# Substitutions in a minibinder against a Crocinitomicaceae N-acetyltransferase

The target is an N-acetyltransferase from Crocinitomicaceae.

Target sequence: MDFTIRHYEASDKQGVLAVFDANCPTFFAHEERQYLESYLDNEIEIYAVIEVDGKIVGSGGVNTESTEDGKKGVISWGMIHPDFQGMKLGRKLLEWRIAQLKSIPAVTTIVVRTSQLVAAFYAKKGFVLKHVEADFWAPGFDLYDMELGIER

Starting binder: MSEEDKEEIEELMKQFEKAMRIIFGSYKKKAKSGLLTEKQKEETIRQLFDMRDELDDFAVDELEEEEEKKK

Folding the sequences together gives this model.
């Protein structure tokens, strides 16, 4: 399957919102749409879209936060359209995003907040578990705080 | 990819979908109860969407590792 990953442009907003809508149960997601809308309008540092046949089928980006030692990179608003899930597009997008953060000299670490379900996925990418909080997301679903140190 | 591999990926994705529905449900309950600030809601939703996408790719990666071991 041919796809491209490119930088987001403001004209892509409706396409990105359509991917959000497709990912959500109808009655749960509409209230939270406003957070993505505000992010796209006000908070983008580096954001990308995935295109297949001229249609946006995924998106995601990164942001930075200042620390005493420099900046840490965070993963922001990654989404793949349900019809395109399970095809490694999310992995390709994550690799693209990590590469962007590595290209920023001030960024010393990349951090993710995830669960025990996904921790092995990040561990394969070199992330190291730093903290576990039991039942954070729901009973039986823990917060796994993981970090990737950037070697220069 | 064999038909058996496709069936295993689909089953694992269904298990992850069930897990994500539980996690989303817990979020919605907390949000409706006033237990989350607007910033916490934004951060949580962002993190849940990233996690869902990663679970899908994780299912595919696990099956590929199983095939590598059988060689």
């Amino acid at each position: 399957m041919d796809f491209t990953i490119r930088h987001y442009e403001a004209s892509d907003k409706q396409g990105v919102l359509a991917v959000f809508d497709a990912n959500c149960p109808t009655f749960f997601a509409h209230e939270e749409r406003q957070y993505l809308e505000s992010y796209l309008d006000n908070e983008i540092e580096i954001y990308a879209v995935i295109e297949v046949d001229g249609k946006i089928v995924g998106s995601g980006g990164v942001n930075t936060e200042s620390t005493e030692d420099g900046k840490k990179g965070v993963i922001s608003w990654g989404m793949i359209h349900p019809d395109f899930q399970g095809m490694k597009l999310g992995r390709k997008l994550l690799e693209w995003r990590i590469a962007q953060l590595k290209s920023i000299p001030a960024v010393t670490t990349i951090v993710v907040r995830t669960s025990q379900l996904v921790a092995a996925f990040y561990a394969k990418k070199g992330f190291v578990l730093k903290h576990v909080e039991a039942d954070f997301w729901a009973p039986g679903f823990d917060l796994y705080d993981m970090e990737l140190g950037i070697e220069r | 990819m064999s038909e058996e591999d496709k069936e295993e990926i689909e089953e694992l994705m269904k298990q992850f979908e069930k897990a994500m529905r539980i996690i989303f449900g817990s979020y919605k309950k907390k949000a409706k109860s006033g237990l989350l600030t607007e910033k916490q809601k934004e951060e949580t939703i962002r993190q849940l969407f990233d996690m869902r996408d990663e679970l899908d790719d994780f299912a595919v990666d696990e099956l590929e590792e199983e095939e590598e071991k059988k060689k």

All structures and binding effects described here are inferred by computation, not observed in experiments.

## Helix 2 and neighbouring contacts

The first mutant combines D56A and F58H and is predicted to be neutral, so the starting binder remains the template. Binder Asp56 rests against target Gln85, which alanine only grazes. Histidine at 58 keeps the contact with target Phe121 but loses Ala120. Both sites appear to tolerate a smaller contact surface.

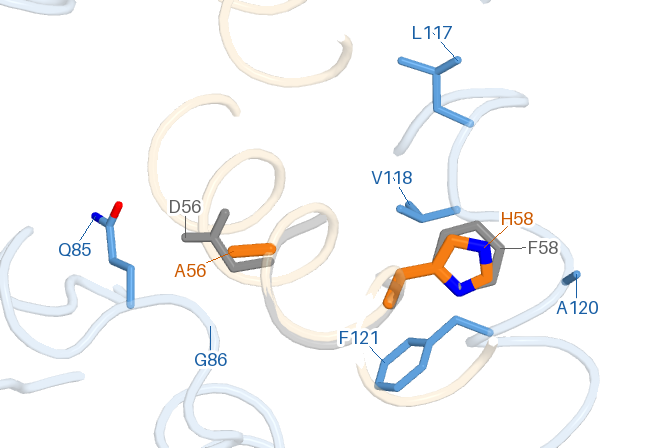
D56A and F58H near target Gln85, Ala120 and Phe121, with old side chains gray, new ones orange and target residues blue. Throughout, dashed lines are the polar contacts of just the one model drawn; the text follows the consensus of the predictions, so the two can differ.

With I45R and D57Y, predicted binding is weaker. Binder Ile45 lies against target Glu32 and Trp77, whereas arginine contacts Tyr35 instead. Binder Asp57 hydrogen-bonds to the backbone of target Lys88, Gly90 and Arg91; tyrosine packs nearby without those bonds. A carboxylate suits a loop offering backbone NH groups, so its removal is a plausible cost, although position 45 may contribute.

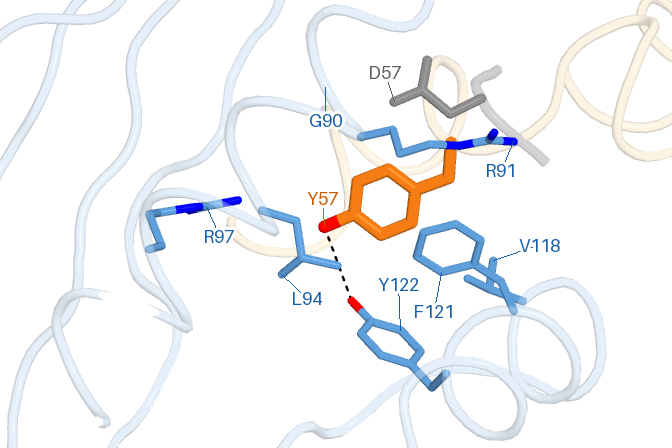
D57Y beside target Gly90, Arg91, Leu94 and Phe121.

The K30M, R52N and D61R mutant is a poorer predicted binder than the template. Met30 loses the lysine's hydrogen bond to the backbone of target Phe136, while Asn52 picks up a contact with target Phe27. At binder position 61, a salt bridge to target Arg91 gives way to a positive charge near both Arg91 and Lys124. Repulsion there probably adds to the loss.

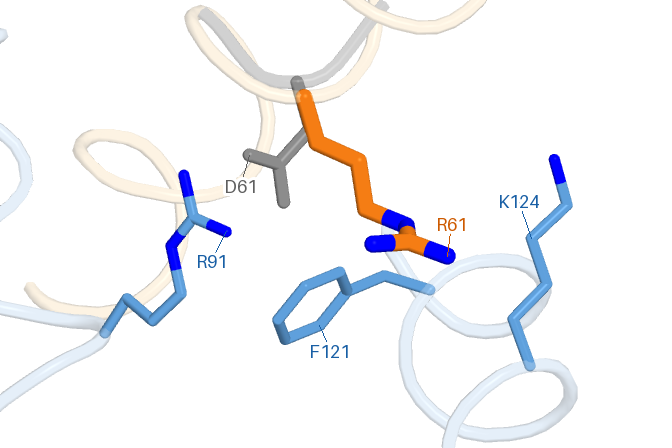
D61R among target Arg91, Phe121 and Lys124.

Together, K30L, K41L, R46L and Q47F make predicted affinity far lower. In the template, binder Lys30 and Arg46 hydrogen-bond to target Phe136 and Ser76, respectively, Lys41 leans on target Tyr35, and Gln47 meets target Arg113 and Trp137. The hydrophobic replacements cannot form side-chain hydrogen bonds, which may matter, but the mutant cannot be placed reliably and its contacts are unknown.

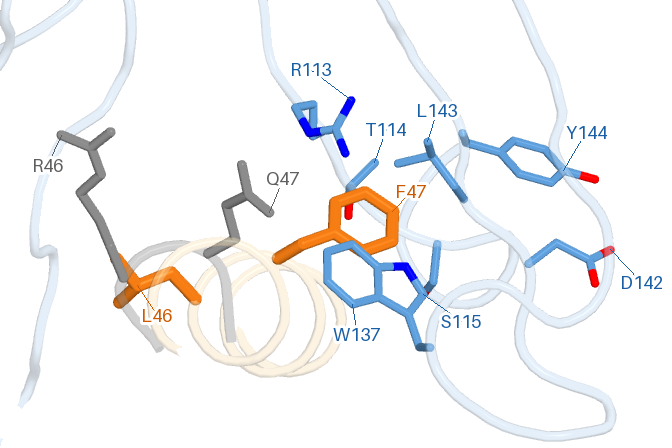
R46L and Q47F laid onto the earlier design's pose, with target Arg113, Thr114, Ser115 and Trp137.

## The target loops at Phe27 and Gly86

The modelled interaction gets stronger with F24Y, E43Q and D56F, and this mutant becomes the template. Binder Phe24 has no consistent target contact, but tyrosine lies against target Phe27 and Phe28 and hydrogen-bonds to Glu32 and the Ala29 backbone. A ring bearing a hydroxyl suits this mixed aromatic and polar patch, making it the likeliest contributor. Binder position 43 stays clear of the target, and Phe56 contacts target Gln85 as the aspartate does.

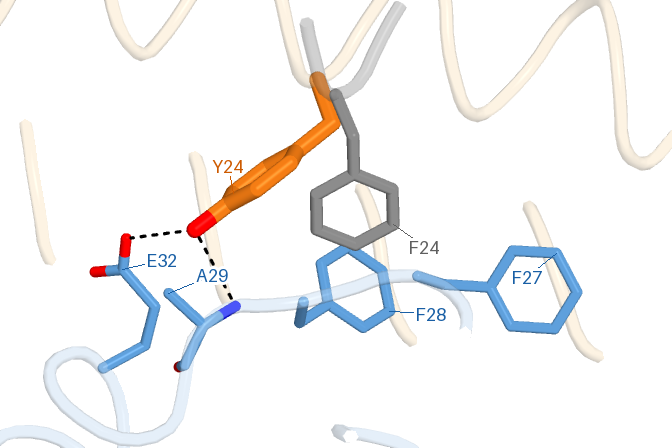
F24Y with target Phe27, Phe28, Ala29 and Glu32.

Adding I45L, R52Y, D53A and D61E gives a better predicted binder, and all four are carried forward. Leu45 retains target Glu32 and Trp77 and also reaches Tyr35. Tyr52 gives up the arginine's hydrogen bond to target Asn23 but puts an aromatic ring against Phe27 and Phe28. Ala53 drops the aspartate's bonds to the backbone of target Met79 and Ile80, while Glu61 preserves the bridge to target Arg91. Better nonpolar packing and less buried charge may outweigh the lost bonds, though no substitution is isolated.

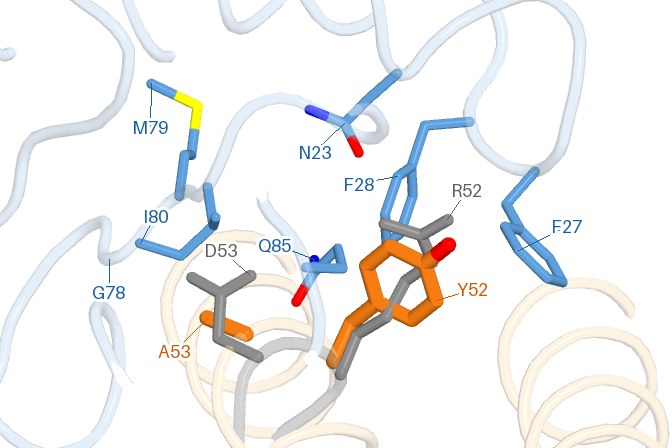
D53A and R52Y near target Asn23, Phe27, Phe28, Met79 and Ile80.

D57N with F58Y is predicted to be deleterious. In this template, binder Asp57 bonds to the target backbone from Gly86 through Arg91; asparagine, though similar in size, merely contacts Gly90. This suggests that the loop needs the negative charge as well as the shape. Tyr58 also loses the phenylalanine's contacts with target Val118 and Ala120, keeping Phe121.

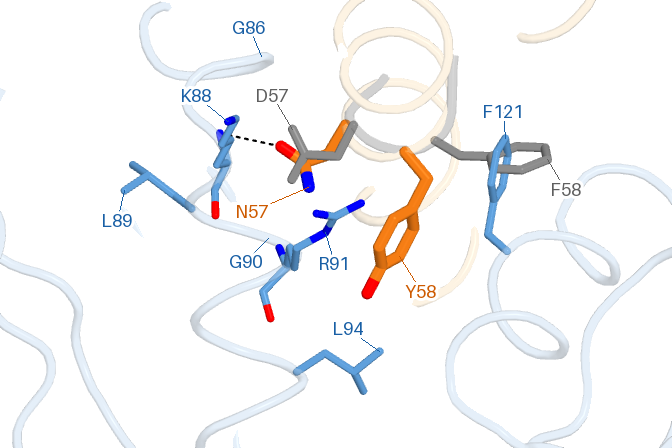
D57N and F58Y beside target Gly86, Lys88, Gly90, Arg91 and Phe121.

## Around target Trp77 and Trp137

Predicted binding is much weaker for S26G, K28P and Q47N. Gly26 loses the serine's hydrogen bond to the backbone of target Trp137, and Pro28 loses the lysine's salt bridges to target Glu31 and Glu32. The shorter Asn47 still meets target Trp137 but not Arg113. Glycine and proline also tend to destabilize helices, so damage to binder helix 1 may compound these losses.

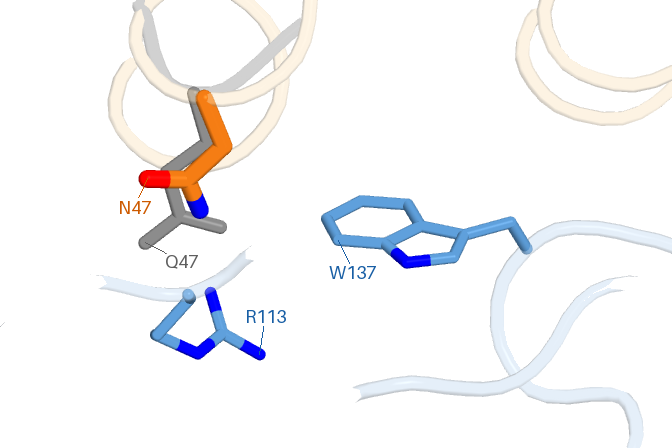
Q47N next to target Arg113 and Trp137.

D50N and E54Q leave predicted affinity about the same, and the template stands. Both binder acids lose their salt bridges to target Arg97. However, Asn50 bonds to the backbone of target Ile75, Trp77 and Gly78, while Gln54 stays against target Phe121 and bonds to the Gly90 backbone. Neutral polar groups seem sufficient here.

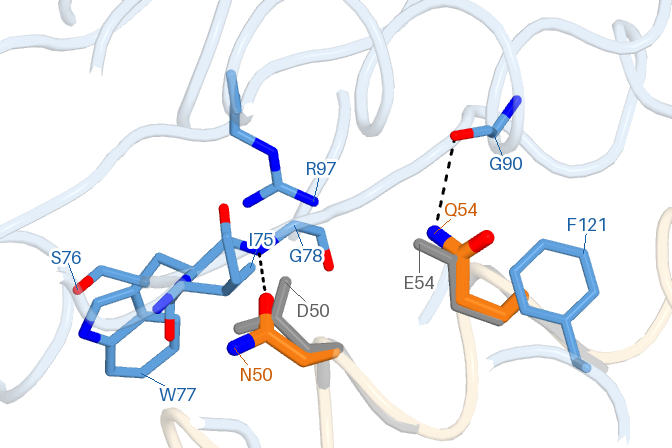
D50N and E54Q with target Ile75, Trp77, Gly78, Gly90 and Arg97.

The T44W and L45V mutant is also predicted to be neutral and is not retained. Binder Thr44 scarcely reaches target Trp137, whereas tryptophan lies against both Phe136 and Trp137. The smaller Val45 loses target Tyr35, and binder Lys30 loses its bond to target Phe136. Gains and losses may cancel.

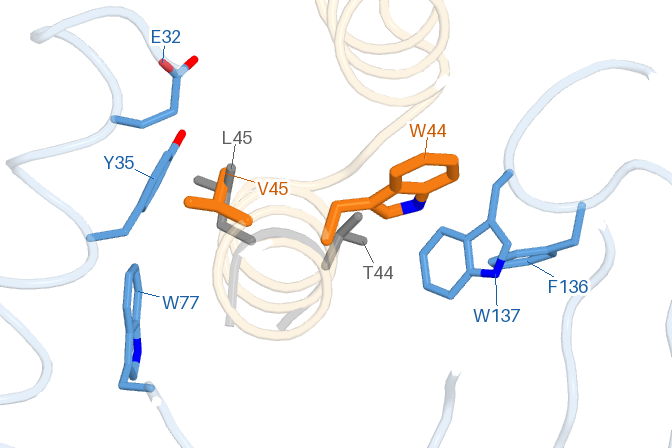
L45V and T44W near target Tyr35, Trp77, Phe136 and Trp137.

## The target surface from Arg113 to Lys124

Y52H, L55I, D57V and F58L together lower predicted affinity. His52 maintains contact with target Phe27 and Phe28, but Ile55 draws away from target Val118 and Leu58 loses target Ala120. Val57 sits against target Gly90 and Arg91 without the aspartate's backbone bonds. As with tyrosine and asparagine at this position, losing those bonds is a likely cause.

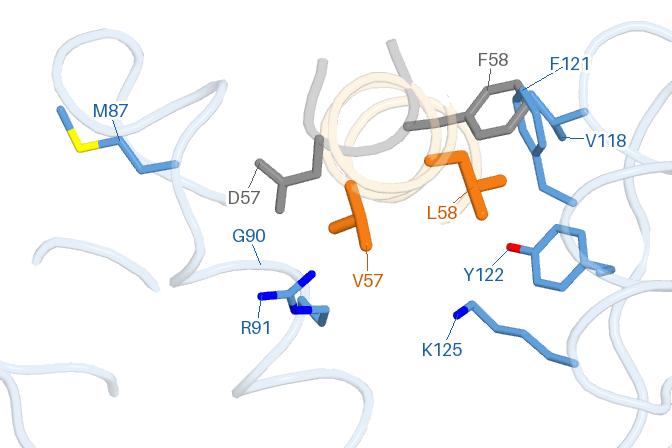
D57V and F58L with target Gly90, Arg91, Val118 and Phe121.

With I9Y and E54A, predicted binding is stronger, and this mutant becomes the template. Binder Ile9 has no stable target contact, and tyrosine only brushes target Gly86. Ala54 gives up the glutamate's bridge to target Arg97 but contacts Val118 as well as Phe121, while binder Met20 gains target Phe27 and Leu117. Since the mutant carrying Gln54 shows no gain, small size may matter more than removing the charge, although Tyr9 could contribute.

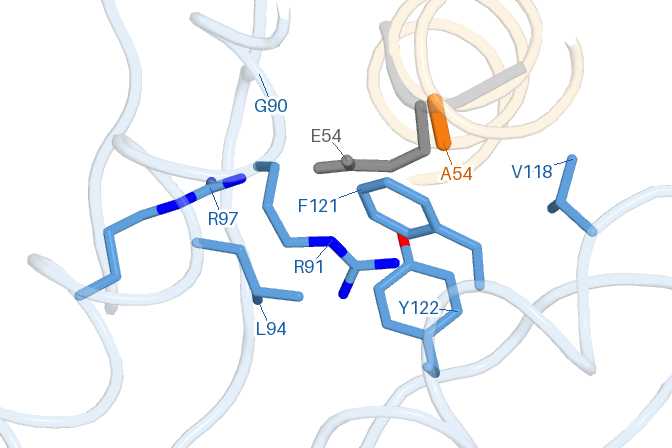
E54A among target Arg97, Val118 and Phe121.

The modelled interaction is essentially unchanged by Q47E, L48I, D50E and F58H, which are not adopted. Glu47 adds a salt bridge to target Arg113, Ile48 adds a contact with target Phe28, and Glu50 reproduces the aspartate's interactions. His58 trades target Ala120 for a hydrogen bond to the Leu117 backbone. The added contacts bring no net benefit, perhaps because polar groups must shed water to form theirs.

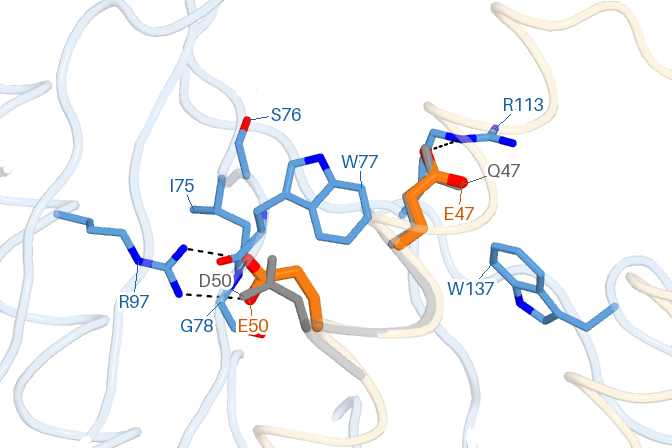
D50E and Q47E beside target Trp77, Gly78, Arg97 and Arg113.

E38L, M51E and E61D yield a poorer predicted binder. Leu38 loses the glutamate's hydrogen bond to target Tyr35, and the shorter Asp61 reaches target Arg91 but not Lys124. Binder Met51 packs against target Thr114, Ser115 and Trp137; glutamate bonds to the first two but loses the tryptophan. Putting a charge in place of this nonpolar contact is probably costly.

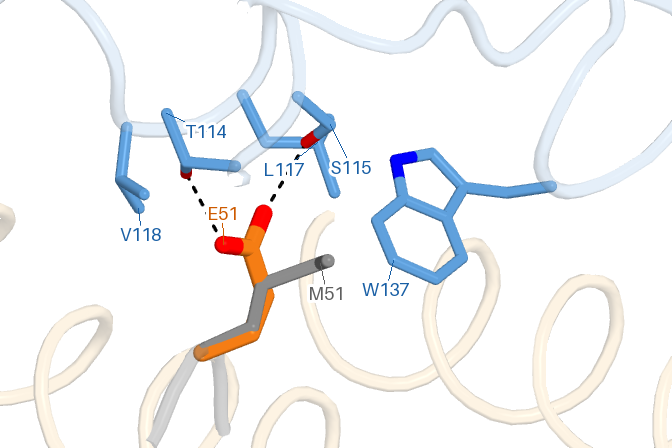
M51E near target Thr114, Ser115 and Trp137.

Predicted affinity holds steady with K39M, F58R and E64D, leaving the template in place. Met39 loses the lysine's bridge to target Glu43, while Asp64 preserves the one to target Lys88. Arg58 covers target Val118, Ala120 and Phe121 as phenylalanine does, presumably using its long hydrocarbon stem.

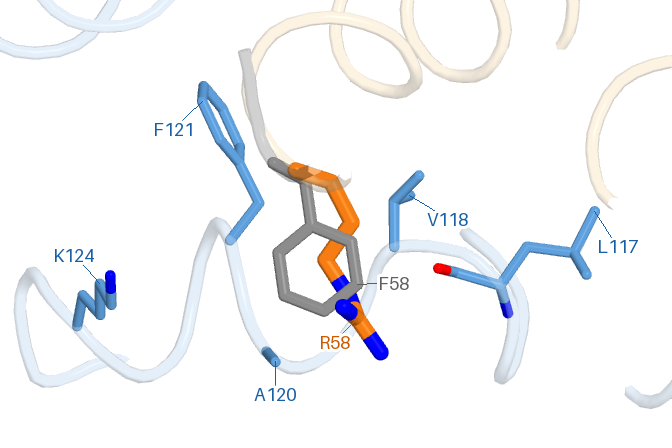
F58R against target Val118, Ala120 and Phe121.

## The target segment from Ile75 to Gly78

M20L, R46K and L55I are predicted to be neutral together and are not kept. Leu20 preserves the contacts with target Phe27 and Leu117, while Ile55 loosens that with target Val118. Lys46 loses the arginine's contact with target Tyr39 and its bond to Ser76, but stays against Ser76 and Trp77 and forms a backbone-to-backbone bond with the latter. These conservative changes seem to preserve the fit.

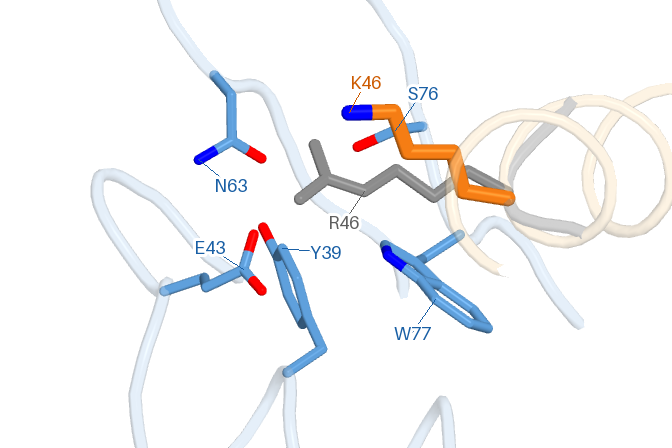
R46K with target Tyr39, Ser76 and Trp77.

For E38L, D50N, F56Y and F58L, predicted binding again matches the template's. Leu38 contacts target Tyr35 without a hydrogen bond. Asn50 loses the bridge to target Arg97 but bonds to the Ile75 and Gly78 backbone, while Tyr56 and Leu58 keep their predecessors' contacts. Tolerance of E38L here points to M51E or E61D as the cause of the earlier loss.

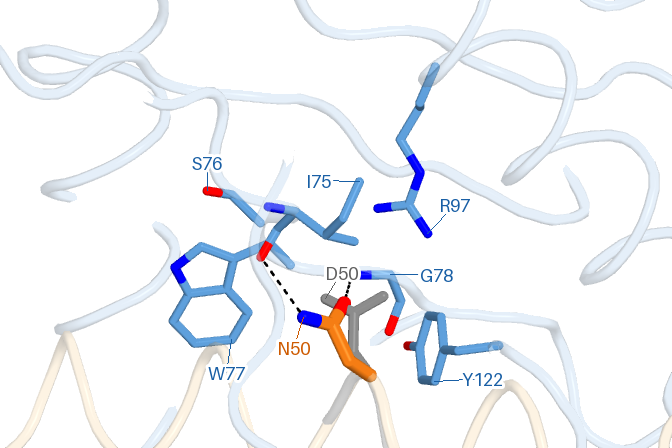
D50N beside target Ile75, Gly78 and Arg97.

## What the target wants from a binder

The best design carries I9Y, F24Y, E43Q, I45L, R52Y, D53A, E54A, D56F and D61E. Its predicted binding is far stronger than the starting binder's, and its interface is modelled with confidence.

Final binder: MSEEDKEEYEELMKQFEKAMRIIYGSYKKKAKSGLLTEKQKEQTLRQLFDMYAALFDFAVEELEEEEEKKK

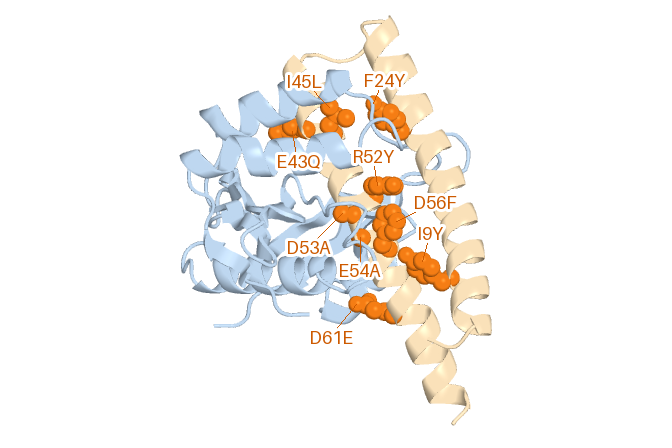
The final complex, with the target pale blue, the binder pale orange and side chains that differ from the start as orange spheres.

The predictions favor aromatic side chains at binder positions 24 and 52 against target Phe27 and Phe28, with Tyr24 adding hydrogen bonds. They favor nonpolar packing along helix 2: Leu45 and Phe49 against target Trp77, Met51 against target Trp137, and small alanines at 53 and 54. Binder Asp57 appears to anchor the target's Gly86–Arg91 loop, while acids at 61, 62, 64 and 65 complement target Lys88, Arg91 and Lys124. Binder position 50 accepts an acid or asparagine, and 56 and 58 accept varied side chains.

Because substitutions come in groups, individual effects remain inferences. The predictions argue against replacing binder Asp57, placing a positive charge at 61 or an acid at 51, putting glycine and proline at 26 and 28, or making positions 30, 41, 46 and 47 hydrophobic together.